# Designing an antibody against arsenate reductase

Target, arsenate reductase (glutaredoxin) from Alphaproteobacteria: MIIIYHNNRCSKSRHCLDLLKESKSDYKIIEYLKDELSTYAIKDIINKLEGNIKDVIRVNEKEIKGLKVDLENKDAIVDMISMYKICLQRPIIYVNKKYVICRPPEKVLQFIKK

Starting antibody Fv, with heavy (HC) and light (LC) chains each numbered sequentially: VH: QVQLKESGPGLVAPSQSLSITCTVSGFSLTEYVVNWVRQPPGKGLEWLGMIGPSGLTGYNSALKSRLSISKDNSKSQVFLKMNSLHTDDTARYYCARMDNYPLGYWGQGTTLTVSS VL: DIQMTQSPASLSASVGETVTITCRASGNVYGSVAWYQQKQGKSPQLLVYYASNLADGVPSRFSGSGSGTQYSLKINSLQPEDFGSYYCQHSLFPEYTFGGGTKLEIK

Predicted complex (target, then binder):
């Protein structure tokens, strides 16, 4: 079971989801902007993330320019996403007890078997 | 049962400072964002600011120079402080918890009158 | 600093009518719009979030829609308990902003 945190307005998120749909892997879609994204869920993503936790925040988002957030501080990242869910990087998949940011979308192919 | 209750001085003179306390129960301040909103008599809602689970704050830019939001997690209290009061600050002040995106749980509010 | 221009400011309607309230954002808010109902002397209550999702317990006669800068709240077949004030709000960084409100009165 692969869980994808998806935003249908994002082309990379749609591309990642299309790759999952074309596979024979079981998957579940969470549209995190429509569904509840709890502080616990945000902490779980950050604590089990493959790679650098600062990548979970969209760095080129105009919304971040006016706020000096310490991207090395887990608590600040949790608060930022809790306050502004649109700042969460996407798509993110949960697979093999860890979270992976699928940018580029083809990263998902490492976790599905044909 | 989620509850929020605001308490404050009721009546304050111009140029003084305001301190309003939001006491919460049924949830932890380490898990939820709390917002402050005010409503002048007969007028609309105005967002003032918020404080996150770990203490990150955001403020209404028009009021930012006069506002401070803080909290005490152990007492389940959130504090709104506002300096340099004037009569336009007369309003009902609410605290509210974010539930999904928006403010799902509201306190009853407390009235502040700024009058000489 | 995205502003919300809500219209109309007041509206008179009869029970059973359908009404639409609109909010225009001064910039794209990407669907991060909520709608609240406030009855006289009461705290606001959430109706709609993320433009089109109904909050729990909200009757299906309420619906939200919109994208980009244009958002609407529609109330089908008005009931006596629907009269009151309505507010839109965006929750886009760096601050939340309410619209000016719409007072819905029975006529």
């Amino acid at each position: 079971m692969i869980i994808i945190y998806h935003n249908n307005r994002c082309s990379k998120s749609r591309h990642c989801l299309d790759l999952l749909k074309e596979s024979k892997s079981d998957y579940k879609i969470i549209e995190y902007l429509k569904d509840e994204l709890s502080t616990y869920a945000i902490k779980d993503i950050i604590n089990k993330l493959e790679g650098n936790i600062k990548d979970v925040i969209r760095v080129n988002e105009k919304e971040i320019k006016g706020l000096k957030v310490d991207l090395e501080n887990k608590d600040a990242i949790v608060d930022m996403i809790s306050m502004y869910k649109i700042c969460l990087q996407r798509p993110i998949i949960y697979v093999n007890k860890k979270y992976v940011i699928c940018r580029p979308p083809e990263k998902v192919l490492q976790f599905i078997k044909k | 049962q989620v509850q929020l209750k605001e308490s404050g001085p009721g009546l304050v003179a111009p140029s003084q400072s305001l301190s309003i306390t939001c006491t919460v129960s049924g949830f932890s301040l380490t898990e939820y964002v709390v917002n402050w909103v005010r409503q002048p008599p007969g007028k609309g809602l105005e967002w003032l600011g918020m404080i996150g689970p770990s203490g990150l704050t955001g403020y209404n830019s028009a009021l930012k120079s006069r506002l401070s939001i803080s909290k005490d997690n152990s007492k389940s209290q959130v504090f709104l402080k506002m300096n340099s009061l004037h009569t336009d600050d007369t309003a009902r002040y609410y605290c509210a918890r974010m539930d999904n995106y928006p403010l799902g749980y509201w306190g009853q509010g407390t009235t502040l009158t700024v009058s000489s | 600093d995205i502003q919300m221009t809500q219209s109309p400011a007041s509206l008179s309607a009869s029970v059973g009518e359908t009404v639409t309230i609109t909010c225009r954002a001064s910039g794209n808010v990407y669907g991060s719009v909520a709608w609240y109902q406030q009855k006289q002397g009461k705290s606001p209550q959430l109706l709609v979030y993320y433009a089109s999702n109904l909050a729990d317990g909200v009757p299906s006669r309420f619906s939200g829609s919109g994208s980009g800068t244009q958002y609407s709240l529609k109330i089908n077949s008005l009931q006596p308990e629907d009269f009151g004030s309505y507010y839109c709000q965006h929750s886009l960084f760096p601050e939340y902003t309410f619209g000016g409100g719409t007072k819905l009165e029975i006529k």

Everything said here about structures and binding comes from computational prediction rather than measurement.

## HC S54E

Q: HC S54 lies against target D75 and hydrogen-bonds to D79. What does glutamate do here?

A: The design ranks far worse, with no reliable pose. A negative charge beside these aspartates is probably repelled.

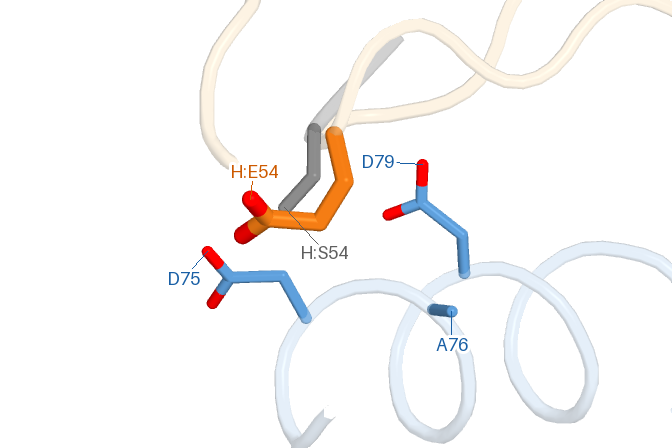
HC S54E overlaid on the earlier pose near target D75 and D79, with the old side chain gray, the new one orange and target residues blue. Dashes in these pictures mark polar contacts in a single prediction; some don't hold up in repeat predictions, and the text doesn't count them.

## HC G52R and LC F93R

Q: HC G52 grazes target D79 and M83, while LC F93 nestles among E63, I64, L67, M80 and Y84. How do two arginines fare?

A: The modelled interaction gets far weaker, and its geometry is uncertain. Crowding at HC 52 or charge in a largely hydrophobic pocket could be responsible.

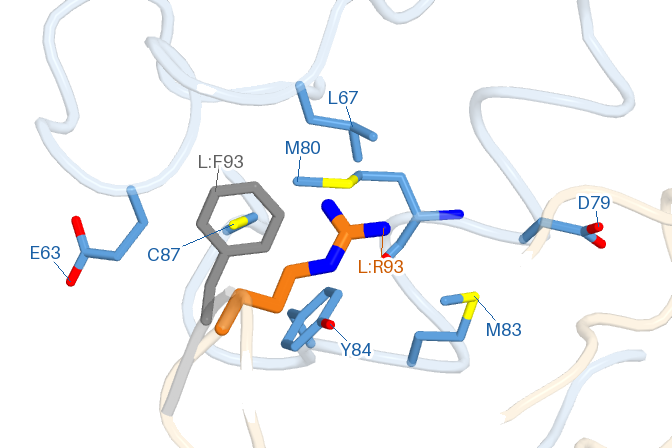
LC F93R overlaid on the earlier pose near target E63, L67, M80 and Y84.

## HC P53R

Q: HC P53 rests on target T39, D79 and S82. What follows from swapping in arginine?

A: This change is predicted to weaken binding greatly. Arginine gains a salt bridge to D79 and a hydrogen bond to S82, but the pose shifts, breaking backbone hydrogen bonds from HC E31 to T39 and HC G55 to D79. Proline may help shape the loop.

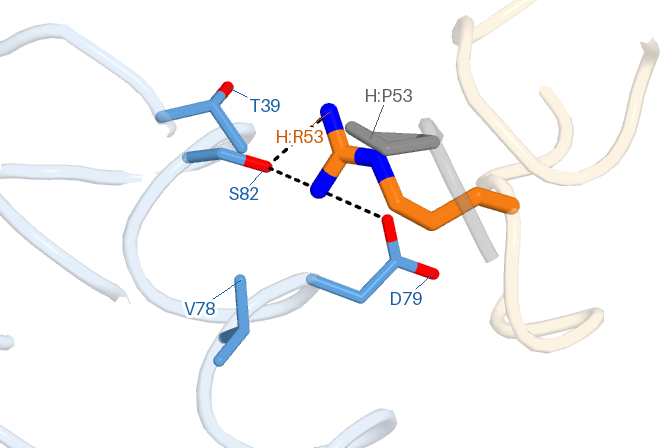
HC P53R with target T39, D79 and S82.

## HC G52Y and LC Y96I

Q: HC G52 has little target contact, whereas LC Y96 touches target Y84 and hydrogen-bonds to the M83 backbone. What do tyrosine and isoleucine bring?

A: The pair ranks far worse and yields no trustworthy pose. Tyrosine may not fit, and isoleucine cannot make that side-chain hydrogen bond, but their effects are inseparable here.

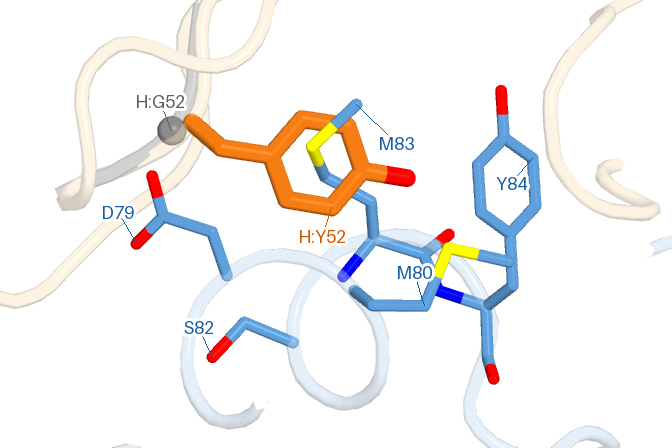
HC G52Y overlaid on the earlier pose near target D79, M83 and Y84.

## HC M50Y and LC Y49L

Q: HC M50 sits against target M83 and Y84, and framework residue LC Y49 against K34. What happens with tyrosine and leucine, respectively?

A: The design is expected to be a far weaker binder, with no dependable placement. A rigid ring may fit less well than flexible methionine, though either change could be the cause.

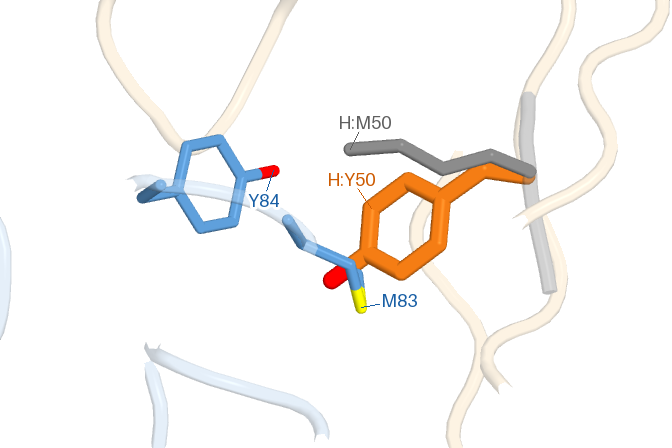
HC M50Y overlaid on the earlier pose near target M83 and Y84.

## HC N100D

Q: HC N100 brushes target E36 and K85. How does aspartate compare?

A: It ranks far worse. Aspartate touches S38 but lies near the like charge of E36, as HC D99 already does in the starting design. Repulsion plausibly drives the accompanying pose shift, which costs backbone hydrogen bonds to T39 and D79.

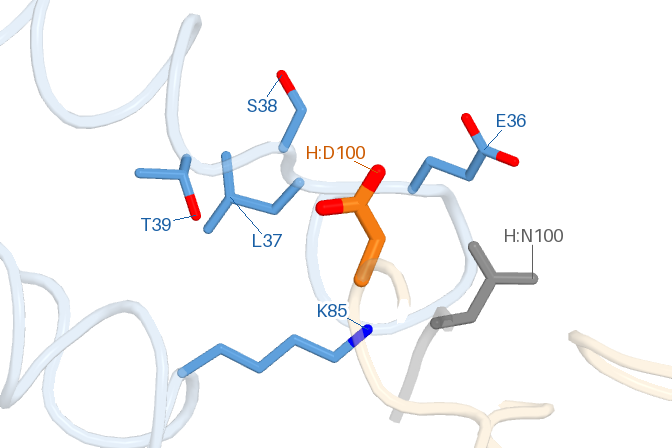
HC N100D with target E36, S38 and K85.

## LC Y50V

Q: LC Y50 leans on target L33 and K34. What is the effect of valine?

A: Predicted binding is about the same, so tyrosine stays. Valine only skims L33, suggesting that the ring contributes little.

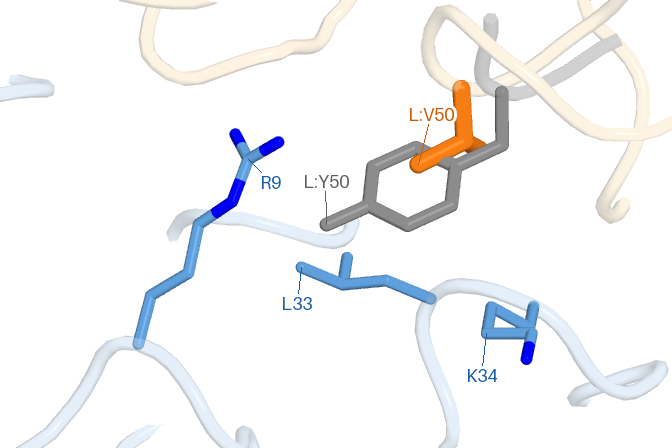
LC Y50V with target R9, L33 and K34.

## HC N100Y and LC Y50K

Q: HC N100 lies lightly against target E36 and K85, and LC Y50 contacts L33 and K34. How do tyrosine and lysine fare in their places?

A: The modelled interaction gets much weaker, with no convincing pose. Bulk at HC 100 or a positive charge near K34 might explain it.

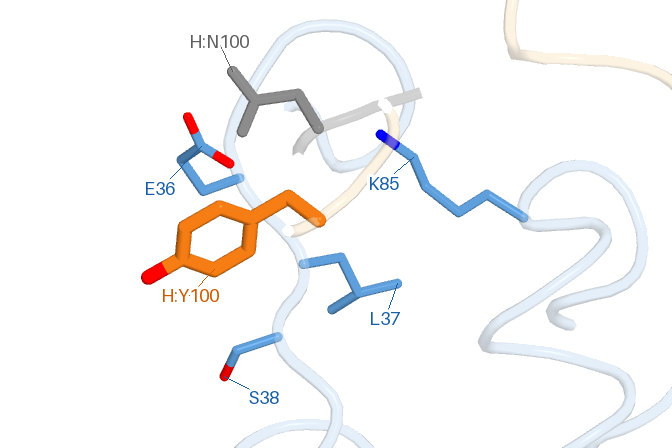
HC N100Y with target E36, S38 and K85.

## LC Y96R

Q: LC Y96 bonds to the target M83 backbone and presses on Y84. What does arginine do?

A: The design ranks worse. Arginine keeps the hydrogen bond but loses the Y84 packing, and the pose moves. Tyrosine's value probably lies in supplying both.

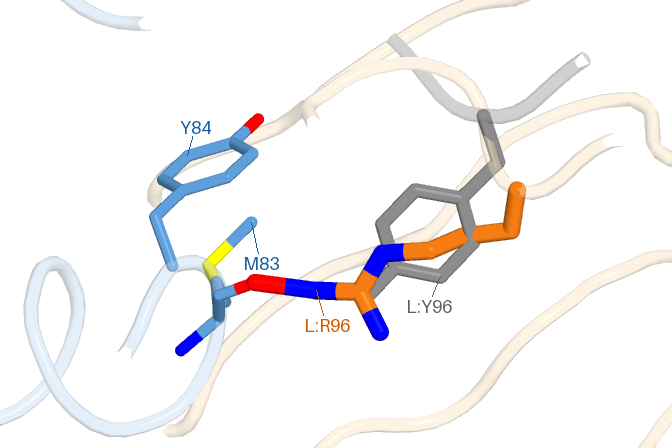
LC Y96R with target M83 and Y84.

## HC S54F and LC F93L

Q: HC S54 meets target D75 and D79, and LC F93 occupies the pocket around L67 and Y84. What comes of phenylalanine at the first and leucine at the second?

A: The pair is predicted to strengthen binding and becomes the running best. HC F54 spreads across K43, D75, V78 and D79, keeping the backbone hydrogen bond to D79. LC L93 fits against E63, L67, Y84 and C87. Better nonpolar packing is a likely reason, though neither change can be credited alone.

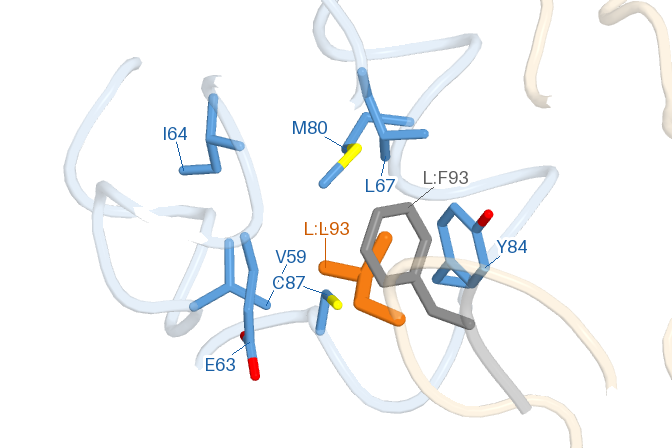
LC F93L with target E63, L67, Y84 and C87.

## LC L92I

Q: In the running best, LC L92 scarcely reaches target Y84 and I86. What about isoleucine?

A: The ranking is essentially unchanged, and leucine remains. Isoleucine touches E63, apparently to little effect.

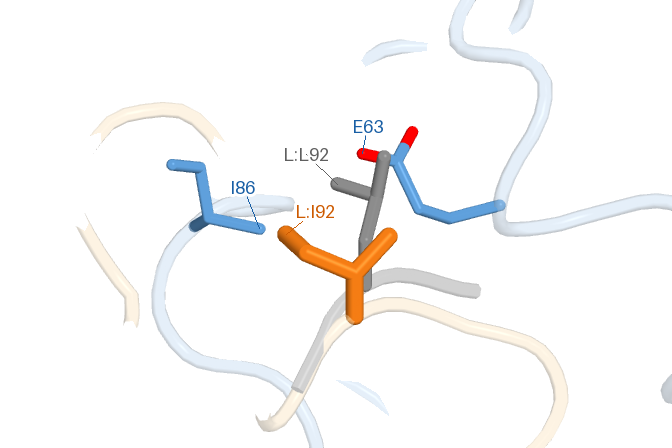
LC L92I with target E63 and I86.

## LC Y30E

Q: LC Y30 makes only glancing contact with target R9 and I86. What does glutamate do here?

A: The design is expected to be a stronger binder and becomes the running best. Glutamate forms a salt bridge with target R58, and LC G66 gains a backbone hydrogen bond to R9. An acid seems to suit this arginine-bearing patch better than a loosely placed ring.

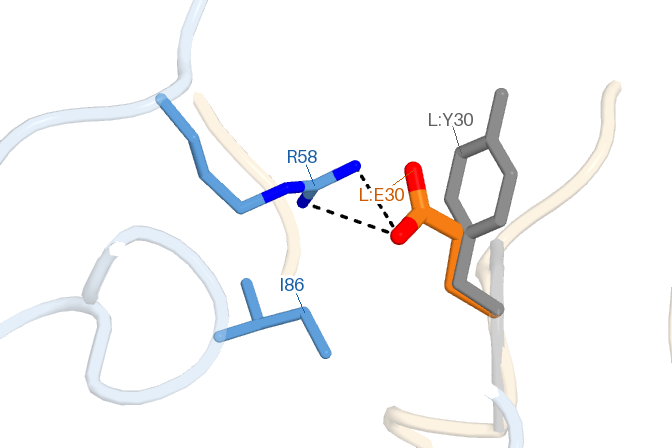
LC Y30E with target R58 and I86.

## LC S32F and LC Y96W

Q: LC S32 grazes target I86, while LC Y96 engages M83 and Y84. How do phenylalanine and tryptophan perform?

A: The modelled interaction gets weaker. LC F32 reaches L33 and I86, but LC W96 loses the hydrogen bond and most contact with Y84. The salt bridge from LC E30 to R58 also disappears. Together, these losses probably outweigh the added packing.

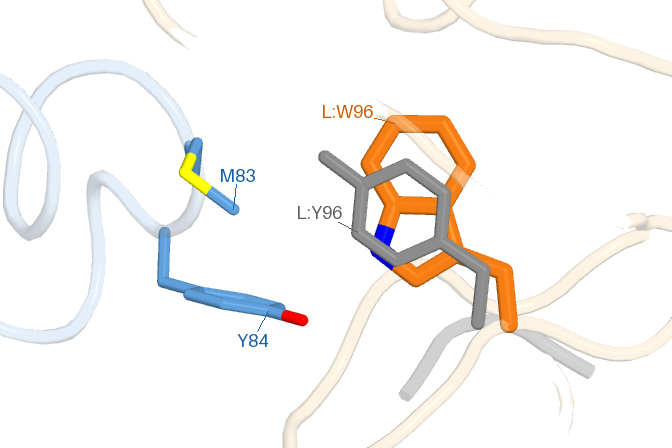
LC Y96W with target M83 and Y84.

## HC F54L and HC T57K

Q: HC F54 covers target K43, D75, V78 and D79, while HC T57 brushes L67 and M83. What follows with leucine and lysine?

A: The design ranks about level, and neither change is kept. Leucine preserves phenylalanine's contacts, while lysine hardly reaches M83 and finds no charged partner.

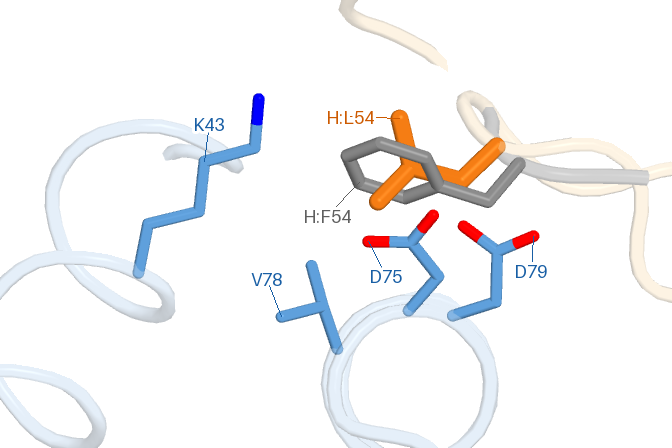
HC F54L with target K43, D75, V78 and D79.

## HC G52D and LC P94L

Q: HC G52 sits just off target D79, and the LC P94 backbone hydrogen-bonds to Y84. What do aspartate and leucine do?

A: Together they are predicted to weaken binding sharply, leaving the pose unresolved. Aspartate may crowd or repel D79, and removing proline may loosen its loop. Every design replacing HC G52 so far ranks far worse, though always with a second change.

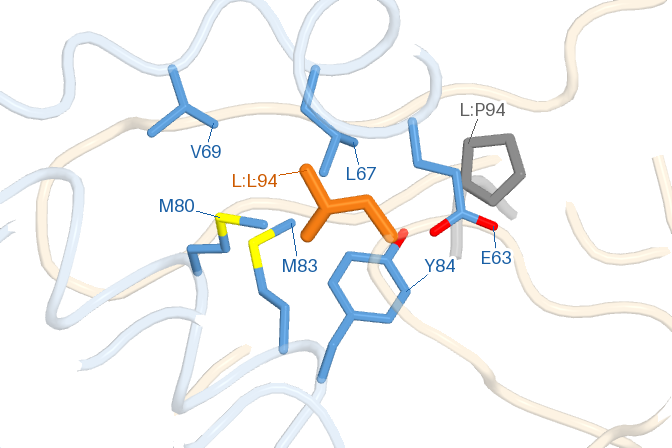
LC P94L overlaid on the earlier pose near target L67, M83 and Y84.

## LC N53G

Q: LC N53 touches target K34. What happens when glycine removes its side chain?

A: The modelled interaction holds about steady, and asparagine is retained. Glycine makes no lasting target contact, but LC Y50 picks up K34, perhaps compensating.

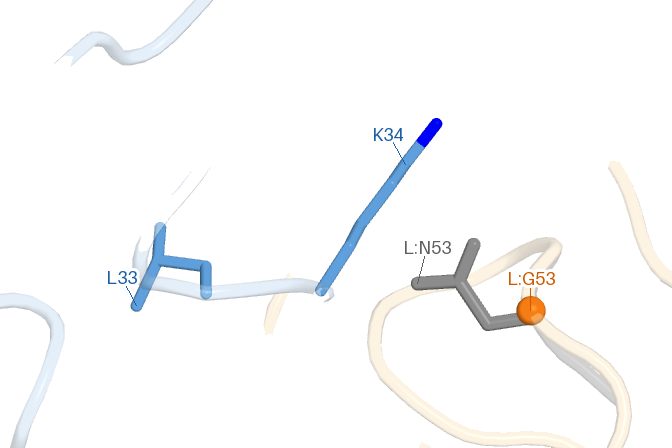
LC N53G with target L33 and K34.

## HC V33W and HC P53N

Q: HC V33 lies against target S82 and M83, and HC P53 against T39. How do tryptophan and asparagine fare?

A: The design ranks far worse, without a credible pose. Tryptophan may be too large, or the loop may again miss its proline.

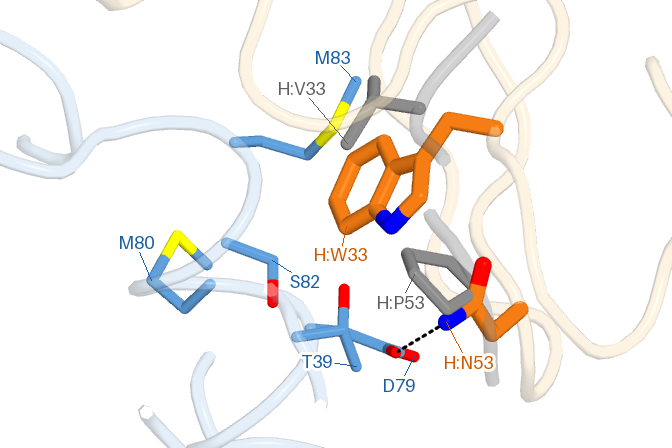
HC V33W and HC P53N with target T39, D79, S82 and M83.

## HC F54L

Q: HC F54 spans target K43, D75, V78 and D79. What does leucine do on its own?

A: Predicted binding stays roughly the same, and phenylalanine is kept. Leucine makes the same contacts, including the backbone hydrogen bond to D79, so an aromatic ring appears unnecessary.

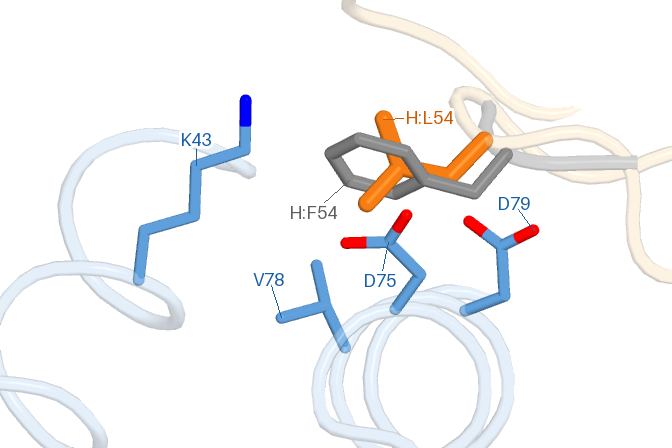
HC F54L with target K43, D75, V78 and D79.

## What this target wants

The overall best carries HC S54F, LC F93L and LC Y30E. It ranks far better than the start, with a confidently predicted interface.

Final sequence: VH: QVQLKESGPGLVAPSQSLSITCTVSGFSLTEYVVNWVRQPPGKGLEWLGMIGPFGLTGYNSALKSRLSISKDNSKSQVFLKMNSLHTDDTARYYCARMDNYPLGYWGQGTTLTVSS VL: DIQMTQSPASLSASVGETVTITCRASGNVEGSVAWYQQKQGKSPQLLVYYASNLADGVPSRFSGSGSGTQYSLKINSLQPEDFGSYYCQHSLLPEYTFGGGTKLEIK

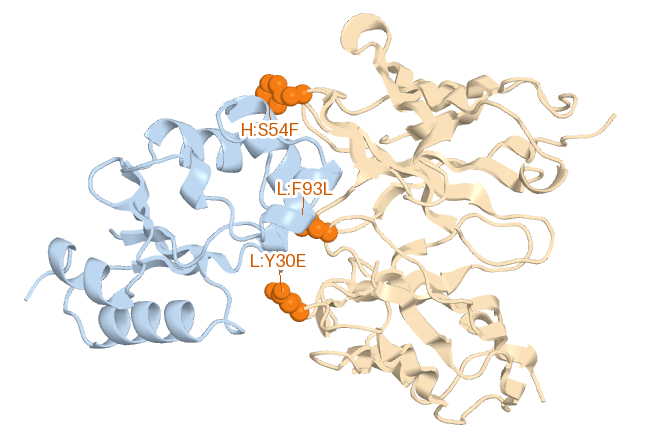
The final complex, with the target pale blue, the binder pale orange and side chains that differ from the start as orange spheres.

The predictions favor a close fit along the target helix bearing D79 and M83. The backbone of HC 54 to 56 hydrogen-bonds to D79, with a hydrophobic phenylalanine or leucine at HC 54. HC V33, M50 and L56 pack around target M83, and HC G52 and P53 seem best preserved.

On the light chain, they favor leucine at LC 93, tested only alongside HC S54F, in the pocket by target L67 and Y84. LC P94 hydrogen-bonds to Y84 through its backbone, and tyrosine at LC 96 both bonds to M83 and packs against Y84. Glutamate at LC 30 pairs with target R58. LC 50, 53 and 92 each tolerate the single change tried alone there.

The predictions argue against acids at HC 54 or HC 100, near the target's own acids, and against arginine at HC 53 or LC 96. Paired changes also cast doubt on extra bulk at HC 33, 50 and 52. A new salt bridge appears to help only when the rest of the interface stays in place.